Student: Which surface of the target does this binder cover? The target is a Zn-binding protein involved in type VI secretion, from Aquitalea, and the binder is a minibinder of 90 residues.
Target sequence: MRFVIRQGCRITGRGEVVEGMVDGPTLLGIPVSFIGAKVRCDVCNRIGVIAMAGPRGTLGQNNIKGKTLALSGDLVLCRCPVHPRLIHDCQEWQVAT
Starting binder: DIEKYAKFLKKFAKSLNVEKEIDDKRSFKVKISEKFVKEVLKAMEKLAKKNGSVLEKVEKNIWVIRIDYKGEDIAFVLAGNFVSIFKLEQ

In silico complex, binder last:
Amino acid sequence: MRFVIRQGCRITGRGEVVEGMVDGPTLLGIPVSFIGAKVRCDVCNRIGVIAMAGPRGTLGQNNIKGKTLALSGDLVLCRCPVHPRLIHDCQEWQVAT
Amino acid sequence: DIEKYAKFLKKFAKSLNVEKEIDDKRSFKVKISEKFVKEVLKAMEKLAKKNGSVLEKVEKNIWVIRIDYKGEDIAFVLAGNFVSIFKLEQ
């Protein structure tokens, strides 16, 4: 069971999702995030990007406004030897995978 | 420019009947048929070796290569049957 990631969500280690969809849906007033969105990693002090973690079940390539939703457990591509993962901060929008 | 790396993947994947997506010139995503996953993985390994990098298995069904091409930091990710290309910040 996976949850939709929004701007401001934390990552494993230390960091934060800093980019959400412009003019896209919100989750309790905060923009949702997407594959390719920027993440600040405070461990390696780099801006990384969100990448898909494994198969996405019924989710397609383009979920909303031409972007693919970021989900809990998705991969962060930065400079860390162990790739950080996204941590949801809201359970109101979950997706079957 | 992510588009030149997307053209490389398209040329490689021409016989693989793939769907493509360009998100905002920072990324390119393509869904491949499951039966071609092993072929794409072999191509990623060859690309990594050609560029002085290695194919990394992050976990089951998640593979990453990272190359430095003319000063640009480019990542290719195979996650299940999705291939993504990202231009990373230095």

Tutor: It covers a greasy patch with a charged rim. The target's Ile35, Gly36, Val49, Ala51, Met52, Ala53 and Leu77 form the patch, and the binder's Phe82, Phe86 and Leu88, on its last strand, lie against much of it. Around the edge, the target offers positive charges at Lys38, Lys67, Arg79 and Arg85, and a negative one at Glu19. The binder meets these with Glu89, Asp23, Asp73, Glu59 and Arg26 respectively. Both the structures and the effects of the edits are inferred by a structure prediction model, not measured, so whether any of these designs really binds is unknown.

Student: Start at the rim, in the loop at the binder's end. If glutamate 89 to lysine were made, would binding to the target suffer?

Tutor: Yes, predicted binding would suffer clearly. Glu89 forms a salt bridge with the target's Lys38 and rests against Ile47. Lys89 holds no lasting contact with the target. The likely reason is charge: a lysine facing Lys38 repels where glutamate attracts. The working design keeps Glu89.

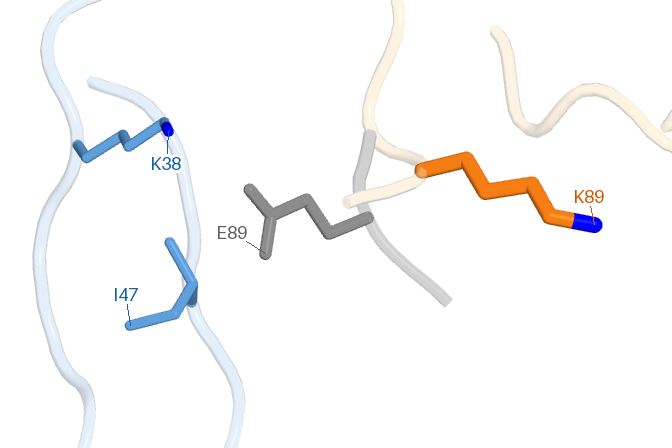
Glutamate 89 to lysine, with the old side chain in gray, the new one in orange, and the target's Lys38 and Ile47 in blue. Only one of the repeated predictions is pictured each time, with dashes for its possible hydrogen bonds; the text counts only contacts that most of the models share.

Student: Now two edits together: arginine 26 to valine, in a loop, and glutamate 59 to tyrosine, on strand 3. What happens to binding?

Tutor: It gets much weaker, according to the prediction. Arg26 pairs with the target's Glu19, though it also sits near the like-charged Lys38, and Glu59 pairs with Arg85. Neither replacement carries a charge, so both salt bridges must go, which probably contributes. The model is unsure how this variant docks, so its new contacts can't be read, and the two edits can't be told apart. Neither is carried forward.

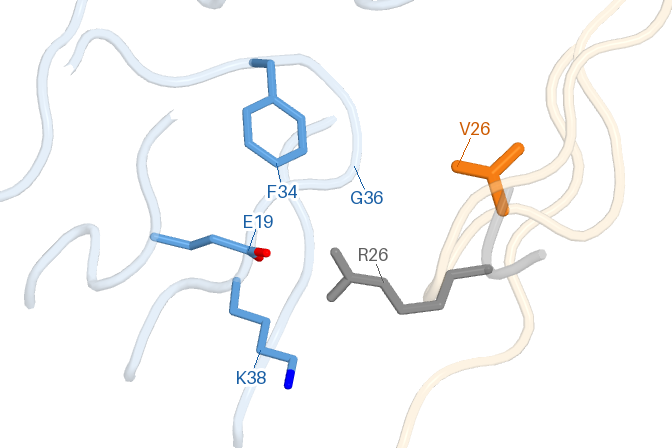
Arginine 26 to valine, with the target's Glu19, Phe34, Gly36 and Lys38.

Student: Where does the variant with phenylalanine 86 to tryptophan, on strand 6, and glutamine 90 to aspartate, at the chain's end, land relative to the working design?

Tutor: Far below it, by the model's estimate. Trp86 still covers everything Phe86 did: the target's Ile35, Gly36, Val49, Ala51 and Leu77. Gln90 makes a hydrogen bond to Arg46 through its own backbone, while Asp90 only grazes that residue. Elsewhere, Asp23 loses its salt bridge with Lys67, and Glu89 loses both Lys38 and Ile47. Ala79 and Phe82 each gain a contact, with Ala53 and Arg56. Perhaps the larger tryptophan ring unsettles the fit around it, but the pair doesn't show which edit is responsible. The working design stays as it was.

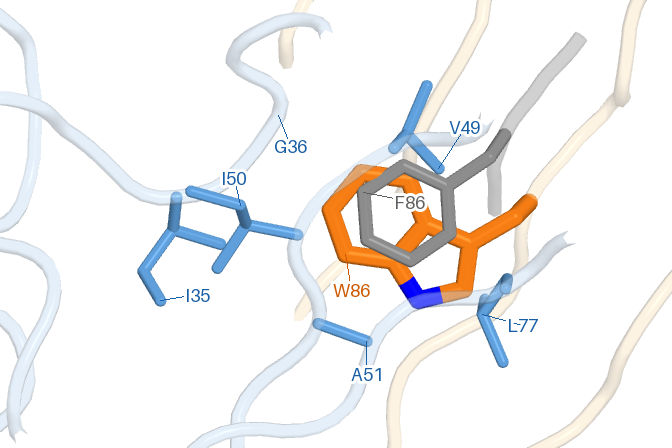
Phenylalanine 86 to tryptophan, with the target's Ile35, Gly36, Val49, Ile50, Ala51 and Leu77.

Student: Back to the loop, with a single edit. If arginine 26 to tryptophan were made, would binding suffer?

Tutor: Yes, the model expects clearly weaker binding. Arg26's salt bridge with the target's Glu19 disappears, and Trp26 finds no stable partner of its own. Tryptophan is bulky and uncharged, so it can't replace that bridge, and its size may not suit the spot. Arg26 stays.

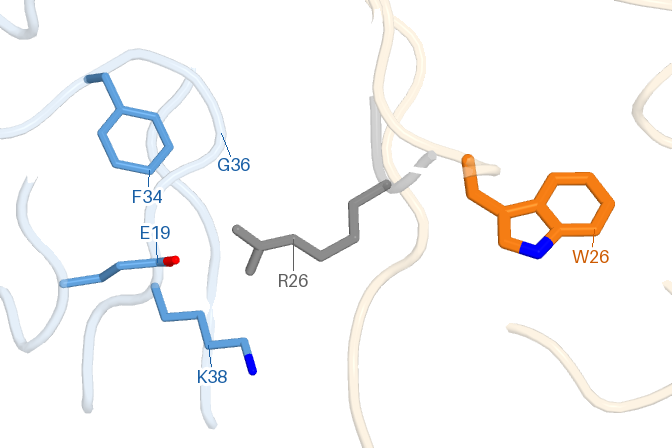
Arginine 26 to tryptophan, with the target's Glu19, Phe34, Gly36 and Lys38.

Student: What happens to binding if we go with arginine 26 to tyrosine plus lysine 31 to tryptophan, on strand 2?

Tutor: Nothing much; it's predicted to stay roughly unchanged. Tyr26 has no lasting contact, so the bridge to Glu19 is gone again. Lys31 rests on the target's Gln61, whereas Trp31 rests on Met52. The whole binder also shifts: Val58 picks up Leu75, while Asp23 loses Lys67 and Val77 loses Leu77. Gains and losses may simply offset each other, so losing the Glu19 bridge isn't always costly in the model. With no improvement, neither edit is kept.

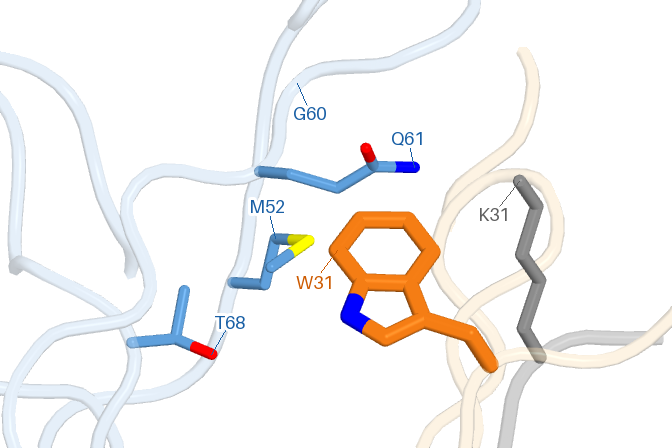
Lysine 31 to tryptophan, with the target's Met52, Gly60, Gln61 and Thr68.

Student: Where does the variant with glutamate 59 to alanine and glutamate 89 to aspartate land relative to the working design?

Tutor: Far below it, as predicted. Ala59 can only brush the target's Arg85, where Glu59 forms a salt bridge. Asp89 keeps the bridge to Lys38 but loses the packing on Ile47, perhaps because its side chain is shorter. Val58 gains Leu75, which evidently doesn't make up the difference. The cost can't be divided between the two edits, and both are dropped.

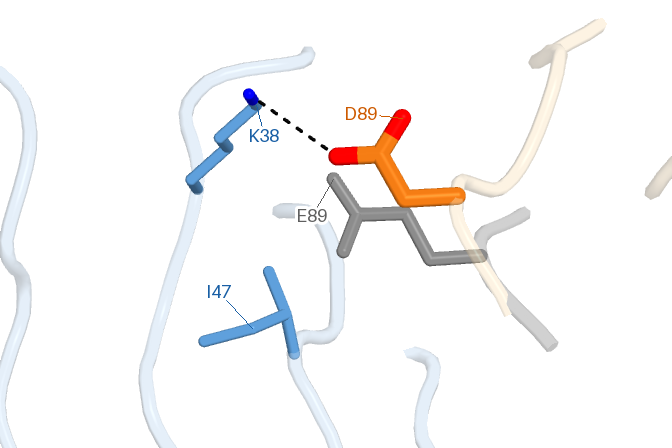
Glutamate 89 to aspartate, with the target's Lys38 and Ile47.

Student: Next is a subtle edit on strand 4. If isoleucine 62 to leucine were made, would binding suffer?

Tutor: No, binding would actually improve, by a plain margin in the prediction. Ile62 packs against the target's Ala53; Leu62 does too, and also reaches Leu75. The two side chains are equally greasy and equal in size, so the likely gain comes from leucine's different shape. Leu62 joins the working design.

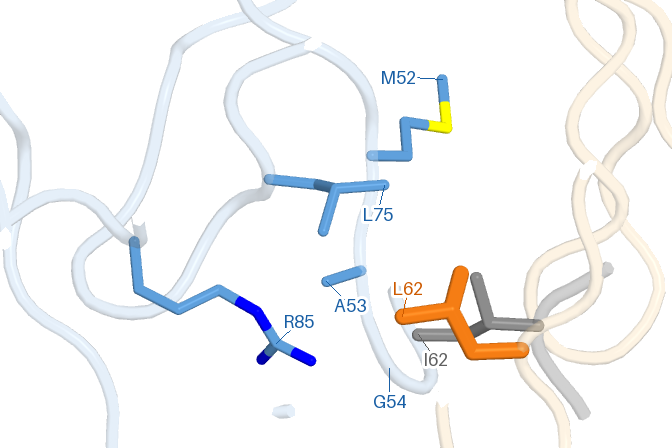
Isoleucine 62 to leucine, with the target's Met52, Ala53, Gly54, Leu75 and Arg85.

Student: With Leu62 in place, what happens to binding if we go with glutamate 59 to alanine and arginine 66 to glutamine, on strand 4?

Tutor: It gets clearly weaker in the model's estimate. Ala59 again gives up the salt bridge with Arg85. Arg66's side chain hydrogen-bonds to the backbone of the target's Cys78 and lies along Arg79, despite the like charge there. Gln66 makes only light contact with Cys78 and His83. Phe82 also loses Thr58. Glutamine is shorter than arginine, which may explain the looser hold, but the edits come as a pair and share the blame. The working design keeps Glu59 and Arg66.

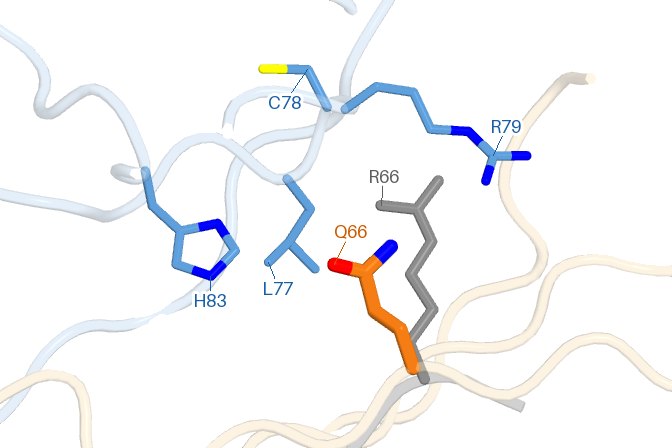
Arginine 66 to glutamine, with the target's Leu77, Cys78, Arg79 and His83.

Student: Where does the isoleucine 22 to valine variant, on strand 1, land relative to the working design?

Tutor: On par, as far as the model can tell. Ile22 rests on the target's Leu59, and the slightly smaller Val22 has no steady contact. That contact probably contributes little. Ile22 stays, since nothing is gained.

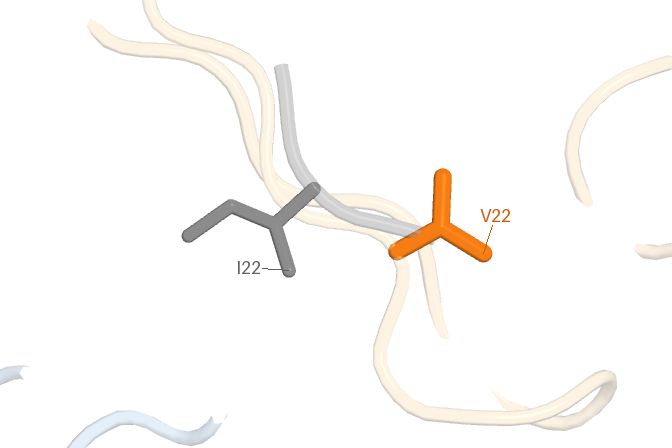
Isoleucine 22 to valine, with the old binder laid onto the new pose and no target residue close enough to be drawn.

Student: Return to position 62. If leucine 62 to tyrosine were made, would binding suffer?

Tutor: Yes, and the predicted loss is large. On paper Tyr62 looks well connected: it keeps Ala53 and Leu75, adds packing on Met52, and its side chain hydrogen-bonds to Met52's backbone. Yet Ala79 loses its own contact with Met52, and Phe82 loses Thr58. A plausible reading is that the bulkier ring pushes its neighbours out of place. Leu62 stays.

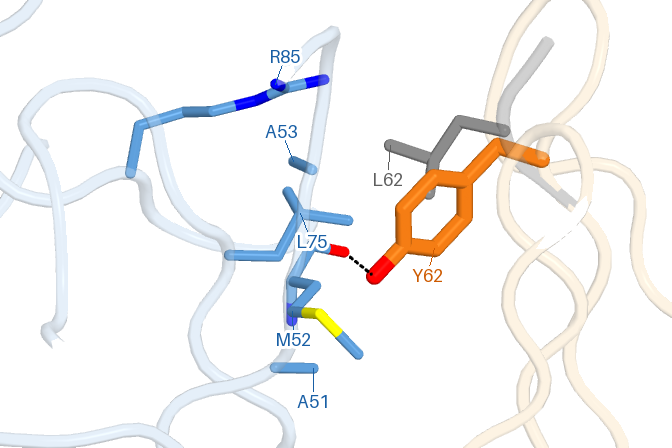
Leucine 62 to tyrosine, with the target's Ala51, Met52, Ala53, Leu75 and Arg85.

Student: What happens to binding if we go with valine 77 to methionine, on strand 5, and glutamate 89 to valine?

Tutor: It gets much weaker, the model predicts. Val77 packs on the target's Leu77, and Glu89 holds its salt bridge with Lys38. Val89 has no charge, so that bridge can't survive, and this is probably part of the loss. The predicted pose is too uncertain to show what either new side chain touches, so Met77's share stays open. Both edits are set aside.

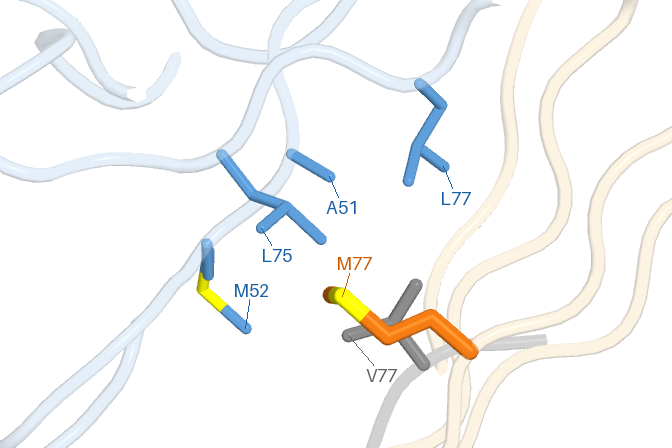
Valine 77 to methionine, with the target's Ala51, Met52, Leu75 and Leu77.

Student: Where does the leucine 88 to tyrosine variant, on strand 6, land relative to the working design?

Tutor: Far below it, in the prediction. Leu88 packs on the target's Val49 and Leu77. Tyr88 loses Val49 and merely skims Leu77, Cys78 and Arg79, while Arg66 no longer lies against Arg79. Tyrosine is larger and more polar than leucine, so it probably fits this greasy spot poorly. As a single edit, it points directly at position 88, and Leu88 stays.

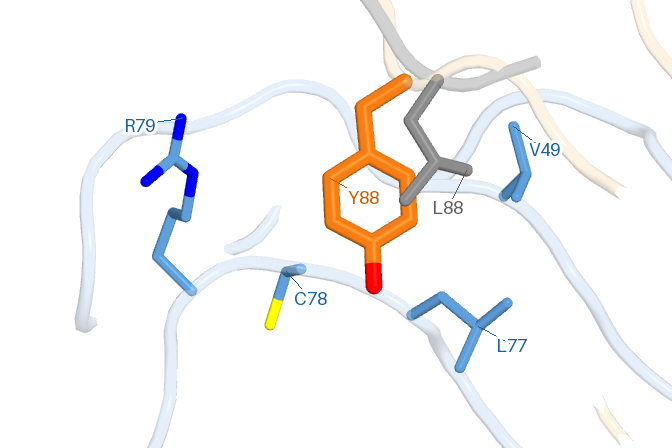
Leucine 88 to tyrosine, with the target's Val49, Leu77, Cys78 and Arg79.

Student: If isoleucine 22 to serine and arginine 26 to tyrosine were made together, would binding suffer?

Tutor: No, it's predicted to hold roughly steady. Ile22's packing on Leu59 gives way to a faint touch of Gly66 by Ser22. Arg26 bridges to the target's Glu19 and packs on Gly36; Tyr26 hydrogen-bonds to Glu19 and packs on it, Phe34 and Gly36. Phe82 loses Thr58. Tyrosine can offer both a polar group and a ring, which may make up for the missing charge. There's no gain, so the working design is unchanged.

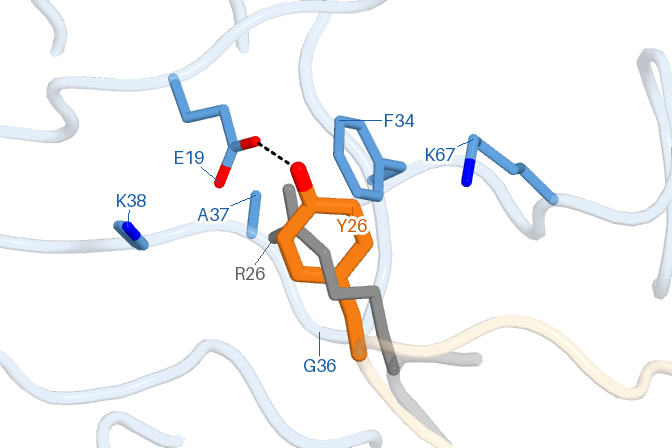
Arginine 26 to tyrosine, with the target's Glu19, Phe34, Gly36, Ala37, Lys38 and Lys67.

Student: What happens to binding if we go with valine 77 to threonine and alanine 79 to serine, both on strand 5?

Tutor: It improves, plainly, by the model's reckoning. The direct contacts don't explain why: Thr77 only lightly touches the target's Ala51 and Leu77, where Val77 packs on Leu77, and Ser79 keeps Met52 but loses Ala53. The gains are elsewhere. The binder's Glu19 now packs on Thr58, Glu56 on His83, and Val64 on Leu77. Perhaps these small, slightly polar side chains let the neighbours settle better, but the two edits aren't separated. Both enter the working design, alongside Leu62.

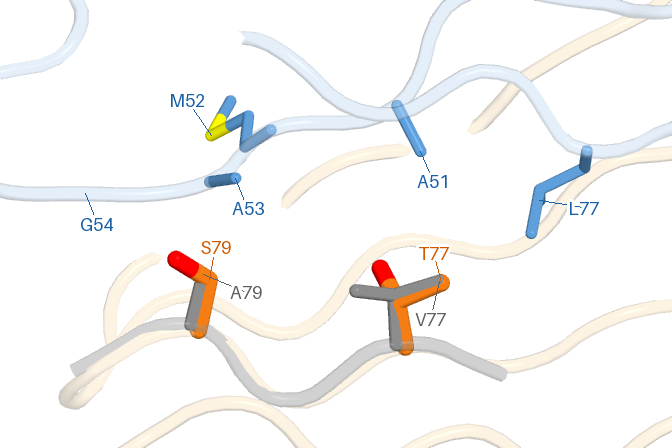
Valine 77 to threonine and alanine 79 to serine, with the target's Ala51, Met52, Ala53, Gly54 and Leu77.

Student: Where does the lysine 29 to asparagine variant, on strand 2, land relative to this new working design?

Tutor: On par, according to the model. Lys29 lies across the target's Ile35, Met52 and Thr68, while the shorter Asn29 keeps only Met52. The binder's Glu19 also loses Thr58. These contacts seem to carry little weight. Lys29 stays.

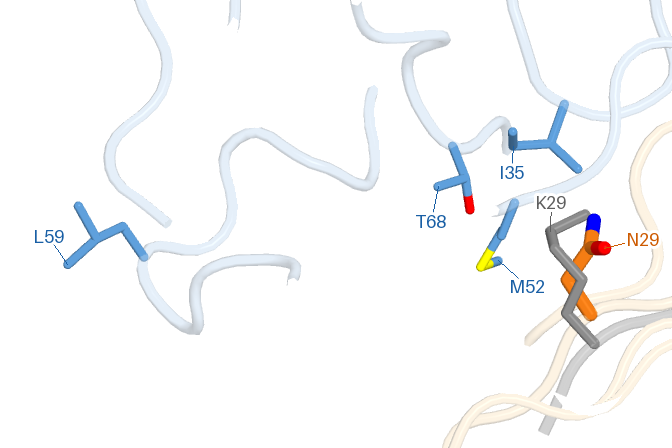
Lysine 29 to asparagine, with the target's Ile35, Met52, Leu59 and Thr68.

Student: If that same edit came with arginine 26 to lysine, would binding suffer?

Tutor: No, the estimate again holds about steady. Lys26 keeps the salt bridge with the target's Glu19, as expected from its positive charge, though it also sits near Lys38. Asn29 again keeps only Met52, and the binder's Glu19 again loses Thr58. Neither edit is adopted.

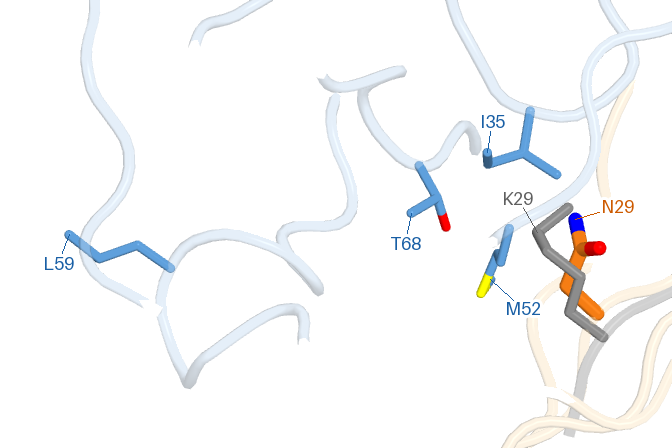
Lysine 29 to asparagine, made together with arginine 26 to lysine, with the target's Ile35, Met52, Leu59 and Thr68.

Student: So which design comes out best overall?

Tutor: The one carrying isoleucine 62 to leucine, valine 77 to threonine and alanine 79 to serine. It's predicted to bind better than the start, and the model is confident of its interface.
Final binder: DIEKYAKFLKKFAKSLNVEKEIDDKRSFKVKISEKFVKEVLKAMEKLAKKNGSVLEKVEKNLWVIRIDYKGEDIAFTLSGNFVSIFKLEQ

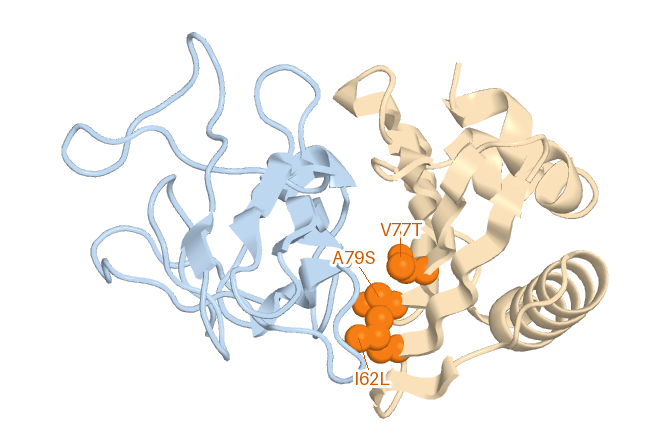
The whole final complex, with the target in pale blue, the binder in pale orange, and the side chains that differ from the start as orange spheres.

Student: What does this target want from a binder, then?

Tutor: The predictions favor a snug, greasy core inside a rim of matched charges. In the core, position 62 wants a mid-sized aliphatic side chain: leucine beats isoleucine, and tyrosine costs a lot despite its extra contacts. Position 88 wants leucine rather than tyrosine, against the target's Val49 and Leu77. Phe86 covers the center of the patch and looks worth keeping, though tryptophan was tried there only alongside another edit. At 77 and 79, small threonine and serine help as a pair; which one matters is unknown.

On the rim, position 89 wants a negative charge facing the target's Lys38, and lysine there is clearly unfavorable. Glutamate also reaches Ile47, which aspartate doesn't, though aspartate was tested only in a pair. Glu59, facing Arg85, and Arg66, at Cys78 and Arg79, are best kept, with the caution that every loss there involved a second edit. Position 26, near the target's Glu19, is more forgiving: tyrosine and lysine hold steady in combinations, while tryptophan alone weakens predicted binding. Positions 22 and 29 tolerate change, so they're natural places to vary the sequence for other reasons.

What to avoid, then, is bulk forced into the core, a positive charge set against Lys38, and judging an edit by its number of contacts alone.